The target is a DNA methyltransferase.

Target sequence: MTPFTQDVVALIRAIPAGRVATYGQIARLAGNPRAARQVVRILHSMSQAERLPWHRVVNAKGEISQGIEQQLALEAKGIVFQSDGKLVLPDYQM

Starting antibody Fv, numbered sequentially along each chain: VH: QVQLVQSGAEVKKPGASVKVSCKASGYTSTFSQLHWVRQAPGQGLEWMGYIIMGPLIIKYNEKFKGKATMTSDTSASTAYMELSSLRSDDTAVYYCARLNIDRLALEYWGQGTTVTVSS VL: DIVMTQSPSTLSASVGDRVTITCKASQSVYKDLAWYQQKPGKAPKLLISDASTLQSGVPSRFSGSGSGTEFTLTISSLQPDDFATYFCQQFGGAQSTFGQGTKLEIK

The two are predicted to dock like this:
């Protein structure tokens, strides 16, 4: 694992239940503000092996990418989705 | 209101170590980057690295690997930087500063800690 | 490492002058550049972020411009409170770096 990948994994693992982070937020915190696409790739390749709370990462609009599975996991921790399928980021973003 | 309060001035002999503290108050997010910056007498600013307290992520400027050790006490909202094997050219003011992650700038600064290394 | 080179190193000017300070980066830092003011014995103070965004509470006579490798800080009408040292800092590379500073002195 590269140092950047290690930091991304650590950041995602640290997202508290009931909170979310954006791909861009993780990339900036991990020290590479232009690497949001790399964060997406790390989530796809490593979430099972590292048992990451992948459902807690959303895009900058508060949209989920993994459909009902992601939504149910977030709702189980108290996150509320609007009728358009988005969450209100200021309410839940770490 | 965010405030960063640093520990007081230190006078050390060569070969000793020193641990500078930086306590955050007013805003206590554990996912903020706390940067360390040094300034030798009459000189410019030098970036030393940062720490993120929650996930405990630490980045060092390559120049300071082996010299500086960053740690934290999340329950006390306090970051630390220890300087080992002190030399006279480690004499400087050491600042902590909090990054505004959205705008990528050091928005809040501590008052600085003067470390003087002399025989 | 991305080297930030400020010019001039020292600038002498009078109250009311328009002054310009330049930072050049050895590689593109996009718009990830901040400007700071520092007075003797005090911590640096943030003036500008994102190359051109004025920090709240900073007088409008300060402005920043540029992207990529060349950046300027401009003071449109110099005031007595503006005599200080100015630093740029880049966040575009793997490690952040400061310029060496520009001391703005009274003529």
């Amino acid at each position: 694992m590269t140092p950047f990948t290690q930091d991304v994994v650590a950041l995602i693992r640290a997202i508290p239940a009931g909170r979310v982070a954006t791909y861009g937020q993780i990339a900036r915190l991990a020290g590479n503000p232009r690497a949001a696409r790399q964060v997406v790739r790390i989530l796809h390749s490593m979430s099972q092996a590292e048992r990451l709370p992948w459902h807690r990462v959303v895009n900058a609009k508060g949209e989920i990418s993994q459909g009902i599975e992601q939504q149910l996991a977030l709702e189980a921790k108290g996150i509320v989705f609007q009728s358009d399928g988005k969450l209100v980021l200021p309410d839940y973003q770490m | 209101q965010v405030q960063l309060v640093q520990s007081g001035a230190e006078v050390k002999k060569p070969g000793a170590s020193v641990k500078v503290s930086c306590k955050a108050s007013g805003y206590t997010s554990t996912f903020s980057q706390l940067h360390w910056v040094r300034q030798a007498p009459g000189q410019g600013l030098e970036w030393m690295g940062y720490i993120i307290m929650g996930p405990l992520i630490i980045k060092y400027n390559e120049k300071f690997k082996g010299k500086a050790t960053m740690t934290s006490d999340t329950s006390a909202s306090t970051a630390y930087m220890e300087l080992s094997s002190l030399r006279s050219d480690d004499t400087a003011v050491y600042y902590c500063a909090r990054l505004n992650i959205d705008r990528l700038a050091l928005e809040y600064w501590g008052q600085g800690t003067t470390v003087t290394v002399s025989s | 490492d991305i080297v930030m080179t400020q010019s001039p190193s020292t600038l002498s000017a009078s109250v009311g002058d328009r002054v310009t300070i330049t930072c050049k980066a050895s590689q593109s830092v996009y718009k990830d550049l901040a400007w700071y003011q520092q007075k003797p014995g005090k911590a640096p103070k943030l003036l500008i972020s994102d190359a051109s965004t004025l920090q709240s509470g900073v007088p409008s006579r300060f402005s920043g411009s540029g992207s990529g490798t060349e950046f300027t800080l401009t003071i449109s009408s110099l005031q007595p409170d503006d005599f200080a040292t100015y630093f740029c800092q880049q966040f575009g590379g793997a490690q952040s770096t400061f310029g060496q500073g520009t001391k703005l002195e009274i003529k």

All structures and binding effects described here are computed predictions, not measurements.

## Mutant 1

Light-chain Asp32 forms a salt bridge with target Arg34. Does changing Asp32 to Tyr give better predicted affinity than the starting design has?

Result: Yes, far better, and this mutant becomes the incumbent, the design on which further substitutions are made. Tyr32 lies against target Pro33 and Arg34. An aromatic ring can cover both a proline ring and an arginine side chain, which probably outweighs the lost charge pair.

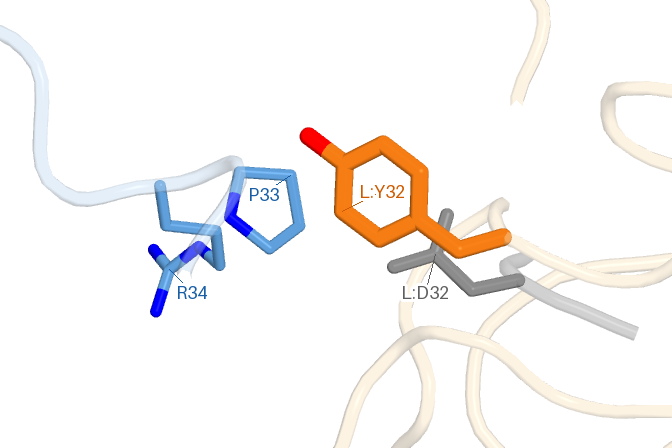
Light-chain Asp32 to Tyr beside target Pro33 and Arg34, with the old side chain gray, the new one orange and target residues blue. Here and below, any dashes link polar atoms that lie close in one sampled model; the text follows the consensus of the predictions, so the two can differ.

## Mutant 2

Heavy-chain Gln33 hydrogen-bonds to the backbone of target Leu29. Would Gln33 to Ile be expected to help or hurt the interaction?

Result: Hurt, and badly, so Gln33 stays. No reliable binding arrangement emerges. Isoleucine's side chain cannot make the hydrogen bond, and its branched shape may fit poorly here.

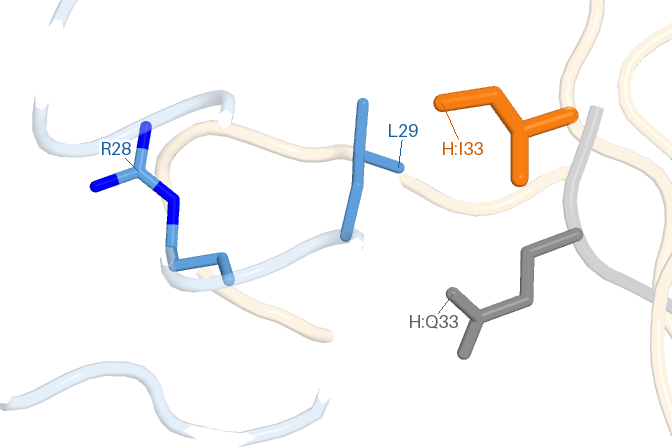
Heavy-chain Gln33 to Ile, with target Arg28 and Leu29.

## Mutant 3

Heavy-chain Leu104 rests against target Arg28 and Pro33. How does Leu104 to Trp affect predicted recognition of the target?

Result: Recognition suffers greatly, and the incumbent stands. Trp104 touches the same residues, while heavy-chain Phe31 gains contact with target Pro16 and heavy-chain Pro55 with target Leu11. These contacts do not explain the loss, though the large indole may strain a site that suits leucine.

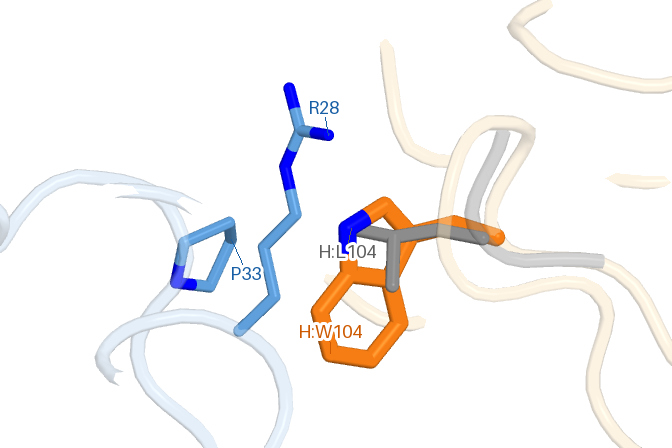
Heavy-chain Leu104 to Trp, with target Arg28 and Pro33.

## Mutant 4

Heavy-chain Pro55 contacts target Ala10 and Ala14, while heavy-chain Ile57 contacts target Asp7 and Leu11. Does combining Pro55 to Phe with Ile57 to Val enhance predicted affinity over the incumbent?

Result: No, it is sharply diminished, and neither substitution is kept. The complex cannot be modelled with confidence. Phenylalanine may crowd the target helix or reshape the binding loop, and valine may fall short, but their effects cannot be separated.

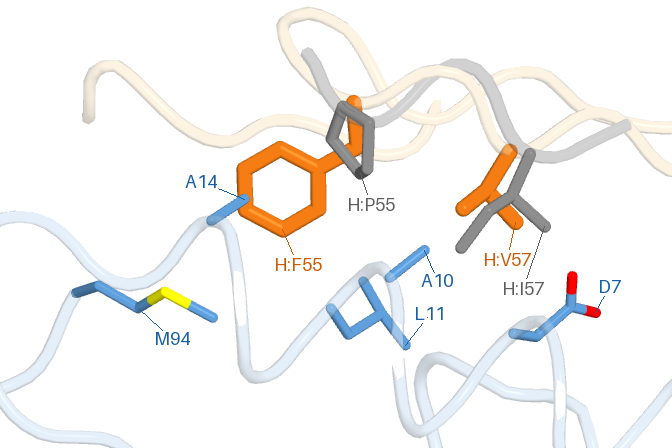
Heavy-chain Pro55 to Phe and Ile57 to Val, with target Asp7, Ala10, Leu11, Ala14 and Met94.

## Mutant 5

Heavy-chain Phe31 sits against target Leu11, Ala14, Ile15 and Met94. True or false: the Phe31 to Ile mutant is predicted to outperform the incumbent in binding.

Result: True, and it becomes the incumbent. Ile31 touches target Leu29 and Met94, while heavy-chain Ile101 stops packing against target Arg28. A compact aliphatic side chain may settle into this hydrophobic patch more comfortably than a ring, even though it covers less.

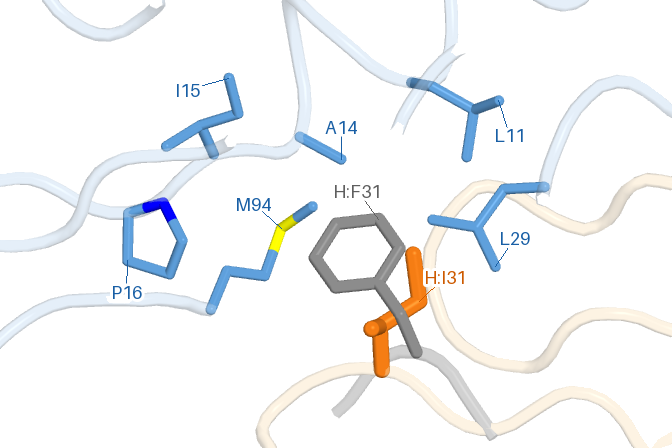
Heavy-chain Phe31 to Ile, with target Leu11, Ala14, Ile15, Pro16, Leu29 and Met94.

## Mutant 6

Heavy-chain Tyr50 only grazes target Leu29, Ala30 and Gly31. Is the Tyr50 to Trp mutant expected to bind less or more avidly than the incumbent?

Result: About equally avidly, so Tyr50 stays. Trp50 packs against target Ala30. Heavy-chain Gln33 gains a hydrogen bond to the backbone of target Arg28, and heavy-chain Ile101 packs against that arginine again. The cost of accommodating a larger ring may offset these additions.

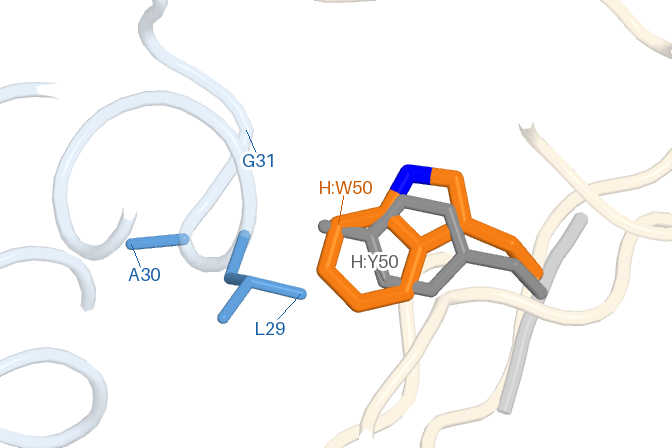
Heavy-chain Tyr50 to Trp, with target Leu29, Ala30 and Gly31.

## Mutant 7

Heavy-chain Ile101 contacts target Leu29 and hydrogen-bonds through its backbone to target Arg28. Light-chain Phe91 just brushes target Pro33. Do Ile101 to Val and Phe91 to Thr together give better predicted affinity than the incumbent has?

Result: Yes, better affinity, and both pass into the new incumbent. Val101 keeps the contacts of isoleucine, while Thr91 has no lasting contact with the target. Light-chain Ala94 gains a backbone-to-backbone hydrogen bond with target Gly31, and heavy-chain Gln33 loses its bond to target Leu29. Smaller side chains may let the loops resettle, but neither substitution can be credited alone.

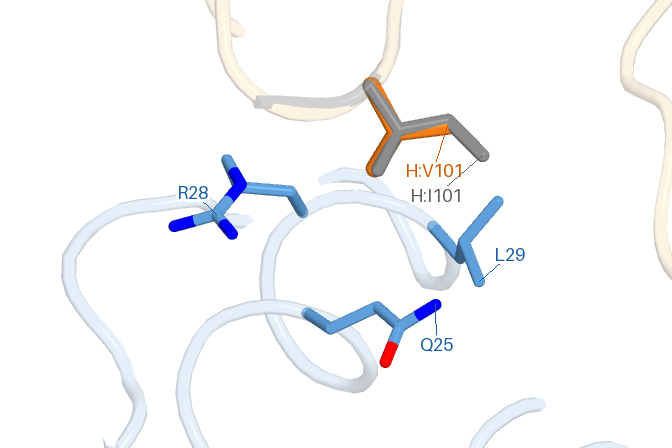
Heavy-chain Ile101 to Val, with target Gln25, Arg28 and Leu29.

## Mutant 8

Light-chain Tyr32 covers target Pro33 and Arg34. Would Tyr32 to Met help or hurt the modelled interaction?

Result: Hurt, by a wide margin, so Tyr32 remains. Met32 reaches the same residues. Heavy-chain Thr30 also gains contact with target Pro16, and light-chain Tyr30 a hydrogen bond to target Arg34. The contacts alone do not account for the drop, but a flexible chain is probably a poor replacement for a flat, rigid ring.

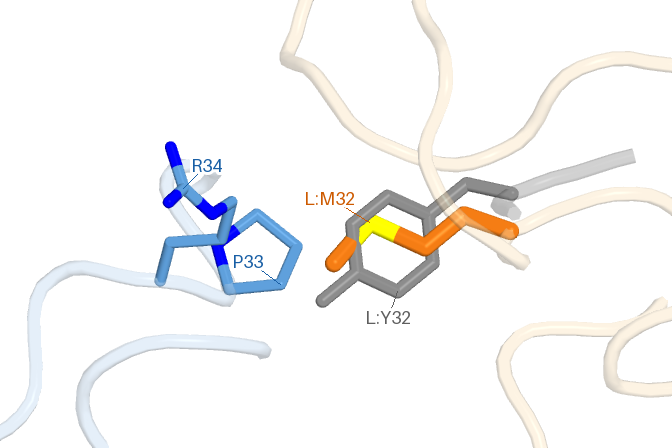
Light-chain Tyr32 to Met, with target Pro33 and Arg34.

## Mutant 9

Heavy-chain Val101 touches target Leu29 and bonds through its backbone to target Arg28, while light-chain Tyr32 lies on target Pro33 and Arg34. What do Val101 to Tyr and Tyr32 to Gln together do to predicted recognition?

Result: Recognition suffers severely, and the incumbent is unchanged. The binder's placement is too uncertain to assign contacts. Crowding at heavy-chain position 101, loss of the light-chain ring, or both could be responsible.

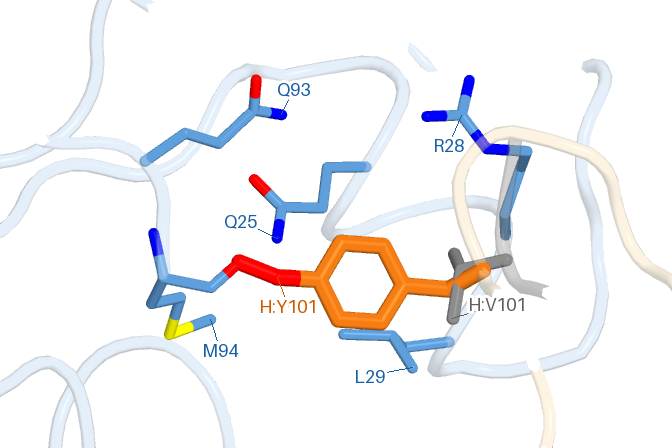
Heavy-chain Val101 to Tyr, with target Gln25, Arg28, Leu29, Gln93 and Met94.

## Mutant 10

Heavy-chain Ile52 packs against target Leu11 and Leu29, and light-chain Ala94 shares a backbone hydrogen bond with target Gly31. Does pairing Ile52 to Arg with Ala94 to Asp enhance predicted affinity over the incumbent?

Result: No, it is greatly diminished, and both are dropped. No dependable structure of the complex results. Burying arginine beside leucines is likely costly, though the new aspartate could also be at fault.

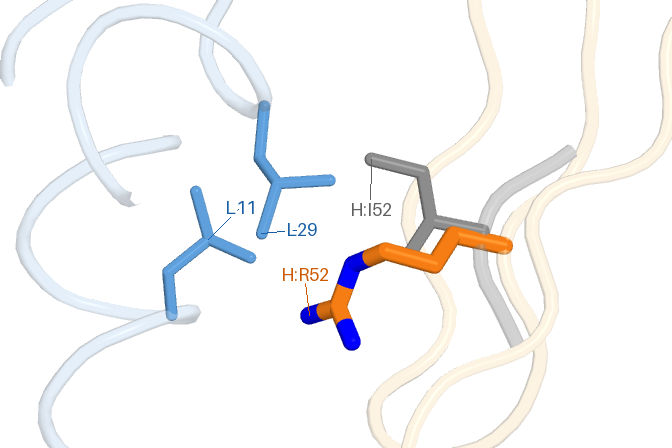
Heavy-chain Ile52 to Arg, with target Leu11 and Leu29.

## Mutant 11

Heavy-chain Ser32 makes no consistent contact with the target. True or false: the Ser32 to Tyr mutant would outperform the incumbent in predicted binding.

Result: False, the two roughly tie, and Ser32 stays. The tyrosine only skims target Leu29. Heavy-chain Ile31 and Ile52 lose their packing against that leucine, while heavy-chain Gln33 regains a hydrogen bond to its backbone. Heavy-chain Ile31 and Pro55 pick up target Ala14 and Leu11, respectively. Gains and losses appear to cancel.

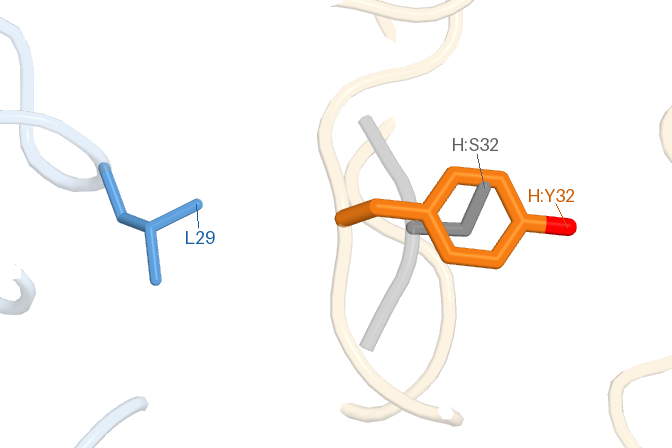
Heavy-chain Ser32 to Tyr, with target Leu29.

## Mutant 12

The backbone of light-chain Ala94 hydrogen-bonds to that of target Gly31. Is the Ala94 to Val mutant predicted to bind less or more avidly than the incumbent?

Result: About equally avidly, so Ala94 is retained. Val94 preserves the bond and adds packing against target Gly31. The useful interaction here seems to belong to the backbone, which either residue supplies.

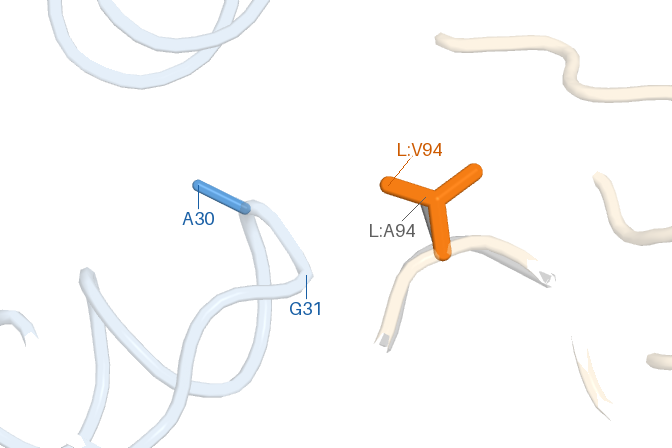
Light-chain Ala94 to Val, with target Ala30 and Gly31.

## Mutant 13

Light-chain Gly92 has only glancing contact with target Gly31 and Pro33. Does Gly92 to Asn give better computed affinity than the incumbent has?

Result: No, about equal affinity, and Gly92 stays. Asn92 merely brushes target Pro33 and Arg34. Heavy-chain Thr30 gains contact with target Pro16, while heavy-chain Ile31 loses target Leu29. The added amide apparently finds no partner that would make a difference.

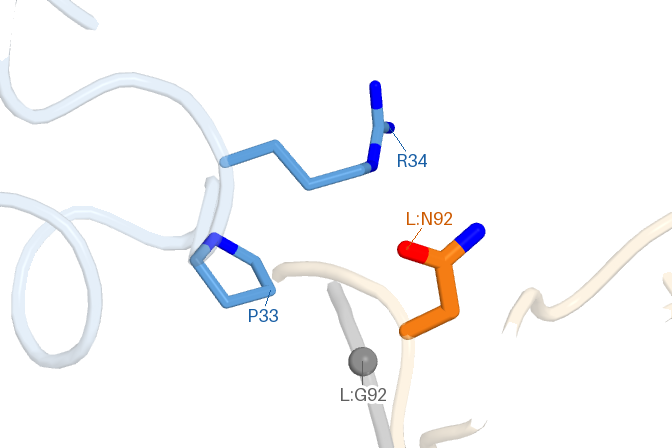
Light-chain Gly92 to Asn, with target Pro33 and Arg34.

## Mutant 14

Heavy-chain Ile31 contacts target Leu29 and Met94, and heavy-chain Ile57 contacts target Asp7 and Leu11. Would Ile31 to Leu together with Ile57 to His help or hurt the predicted interaction?

Result: Hurt, very much, so both isoleucines remain. The mutant yields no trustworthy binding geometry. Leucine branches differently and histidine introduces a polar ring, so either could disturb the hydrophobic packing.

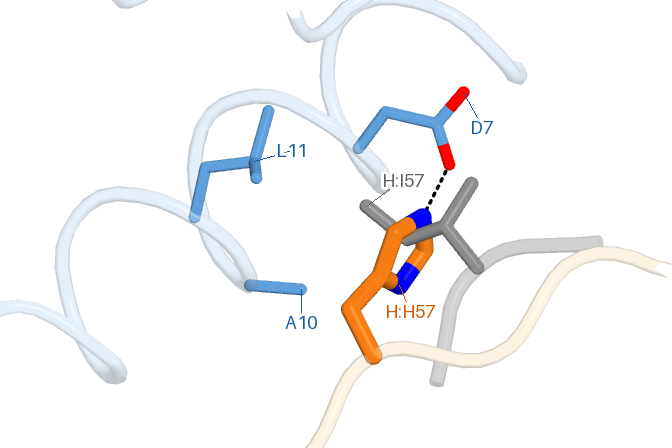
Heavy-chain Ile57 to His, with target Asp7, Ala10 and Leu11.

## Mutant 15

Heavy-chain Ile57 lies across target Asp7 and Leu11, a helical turn apart. How does Ile57 to Leu change predicted recognition?

Result: Recognition suffers, and the incumbent holds. Leu57 keeps both partners and adds target Ala10, but heavy-chain Ile31 loses contact with target Leu29. Since the two side chains are the same size, shape is the likely cause: moving the branch point may shift how the heavy chain sits.

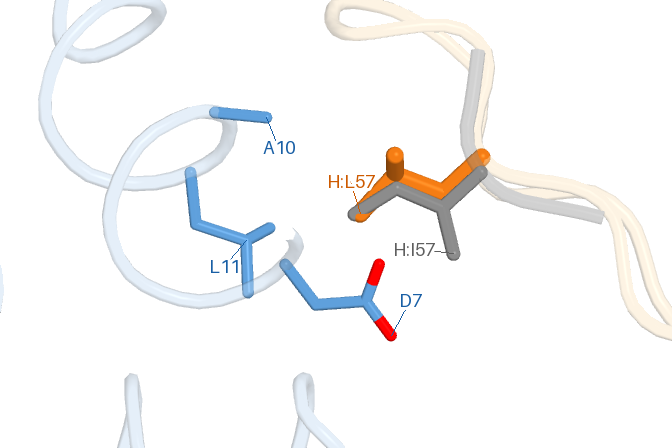
Heavy-chain Ile57 to Leu, with target Asp7, Ala10 and Leu11.

## Mutant 16

Heavy-chain Leu104 packs against target Arg28 and Pro33. Does the Leu104 to Pro mutant show enhanced predicted affinity over the incumbent?

Result: No, it is strongly diminished, so Leu104 stays. Pro104 makes no sustained contact with the target, although heavy-chain Val101 gains packing against target Arg28. Proline probably lacks the reach of leucine and may also constrain the loop.

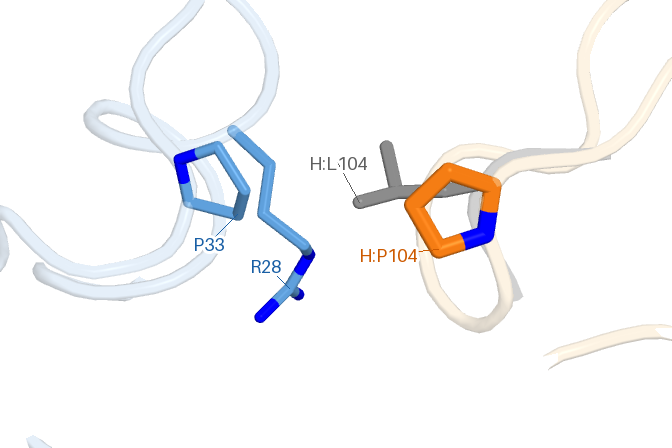
Heavy-chain Leu104 to Pro, with target Arg28 and Pro33.

## Mutant 17

Light-chain Tyr32 spans target Pro33 and Arg34. True or false: the Tyr32 to Ile mutant is expected to outperform the incumbent in binding.

Result: False, it falls far short, and Tyr32 is kept. Ile32 touches target Pro33 but no longer packs against Arg34. As with methionine, hydrophobicity without an aromatic face seems insufficient.

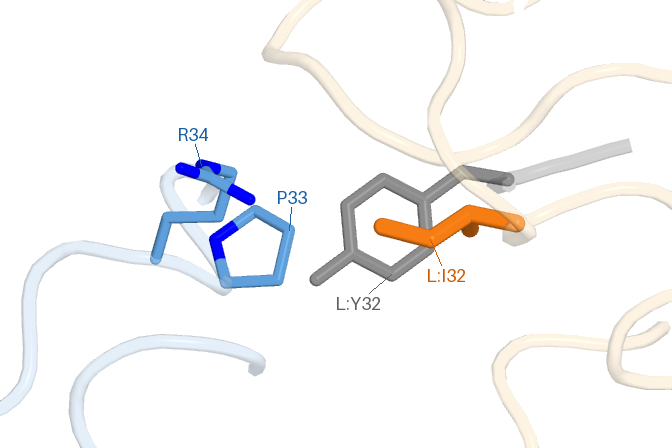
Light-chain Tyr32 to Ile, with target Pro33 and Arg34.

## Mutant 18

Heavy-chain Ser29 scarcely reaches target Met94, while light-chain Tyr32 rests on target Pro33 and Arg34. With Ser29 to Tyr and Tyr32 to Glu, is the mutant predicted to bind less or more avidly than the incumbent?

Result: Far less avidly, and neither substitution is kept. Tyr29 packs against target Met94, and Glu32 touches target Pro33 and forms a salt bridge with target Arg34. The effects are not isolated, but the outcome fits the earlier comparison with aspartate, where a charge pair also seems worth less than the ring.

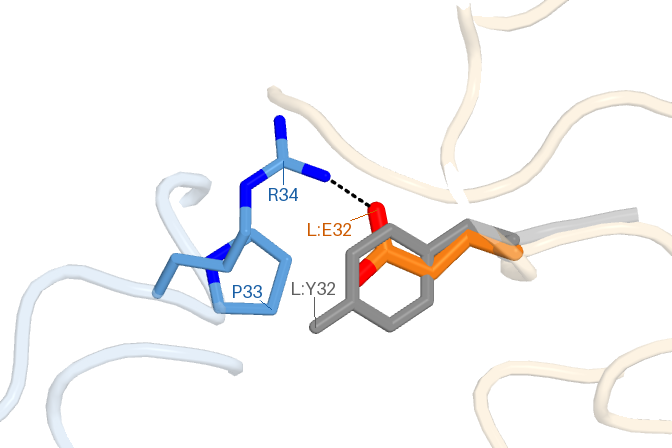
Light-chain Tyr32 to Glu, with target Pro33 and Arg34.

## What the predictions favor

The best design is Mutant 7, predicted to bind far better than the start and with a confidently modelled interface. It carries heavy-chain Phe31 to Ile and Ile101 to Val, and light-chain Asp32 to Tyr and Phe91 to Thr.

Final sequence: VH: QVQLVQSGAEVKKPGASVKVSCKASGYTSTISQLHWVRQAPGQGLEWMGYIIMGPLIIKYNEKFKGKATMTSDTSASTAYMELSSLRSDDTAVYYCARLNVDRLALEYWGQGTTVTVSS VL: DIVMTQSPSTLSASVGDRVTITCKASQSVYKYLAWYQQKPGKAPKLLISDASTLQSGVPSRFSGSGSGTEFTLTISSLQPDDFATYFCQQTGGAQSTFGQGTKLEIK

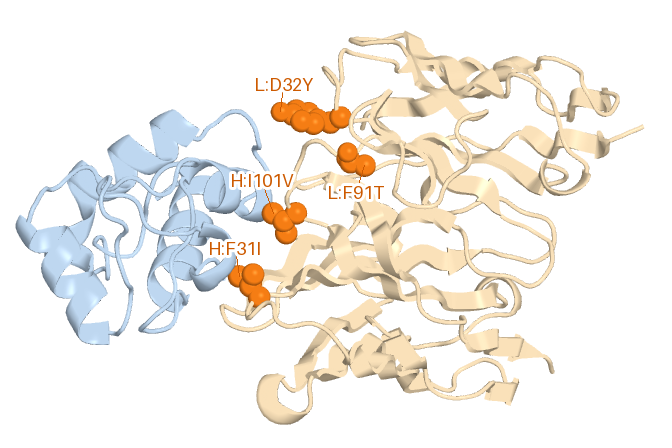
The whole final complex, with the target pale blue, the binder pale orange and side chains that differ from the start as orange spheres.

At the target loop bearing Pro33 and Arg34, the predictions favor tyrosine at light-chain position 32 over acidic or aliphatic alternatives. Light-chain Tyr30 also rests on Arg34. Heavy-chain position 104 spans target Arg28 and Pro33, and fares much better as leucine than as bulky tryptophan or short proline.

On the target helices, they favor compact hydrophobic side chains: heavy-chain Ile31, Ile52 and Val101 around target Leu29, and heavy-chain Pro55 and Ile57 along target Asp7, Ala10, Leu11 and Ala14. Shape appears to matter, since even leucine does worse than Ile57. Heavy-chain position 33 prefers glutamine to isoleucine, although its hydrogen bond is absent from the final model.

Heavy-chain Lys59 and Asp102 form salt bridges with target Asp7 and Arg28, respectively, though no mutant tests their worth. The backbones of heavy-chain Val101 and light-chain Ala94 add hydrogen bonds to target Arg28 and Gly31.

The larger side chains tried at heavy-chain positions 32 and 50 and light-chain positions 92 and 94 change little. The predictions argue against giving up the ring of light-chain Tyr32 and, mostly on the evidence of paired substitutions, against adding bulk, polarity or charge to the hydrophobic heavy-chain contacts. They favor a side chain that fits over one that merely touches more of the target.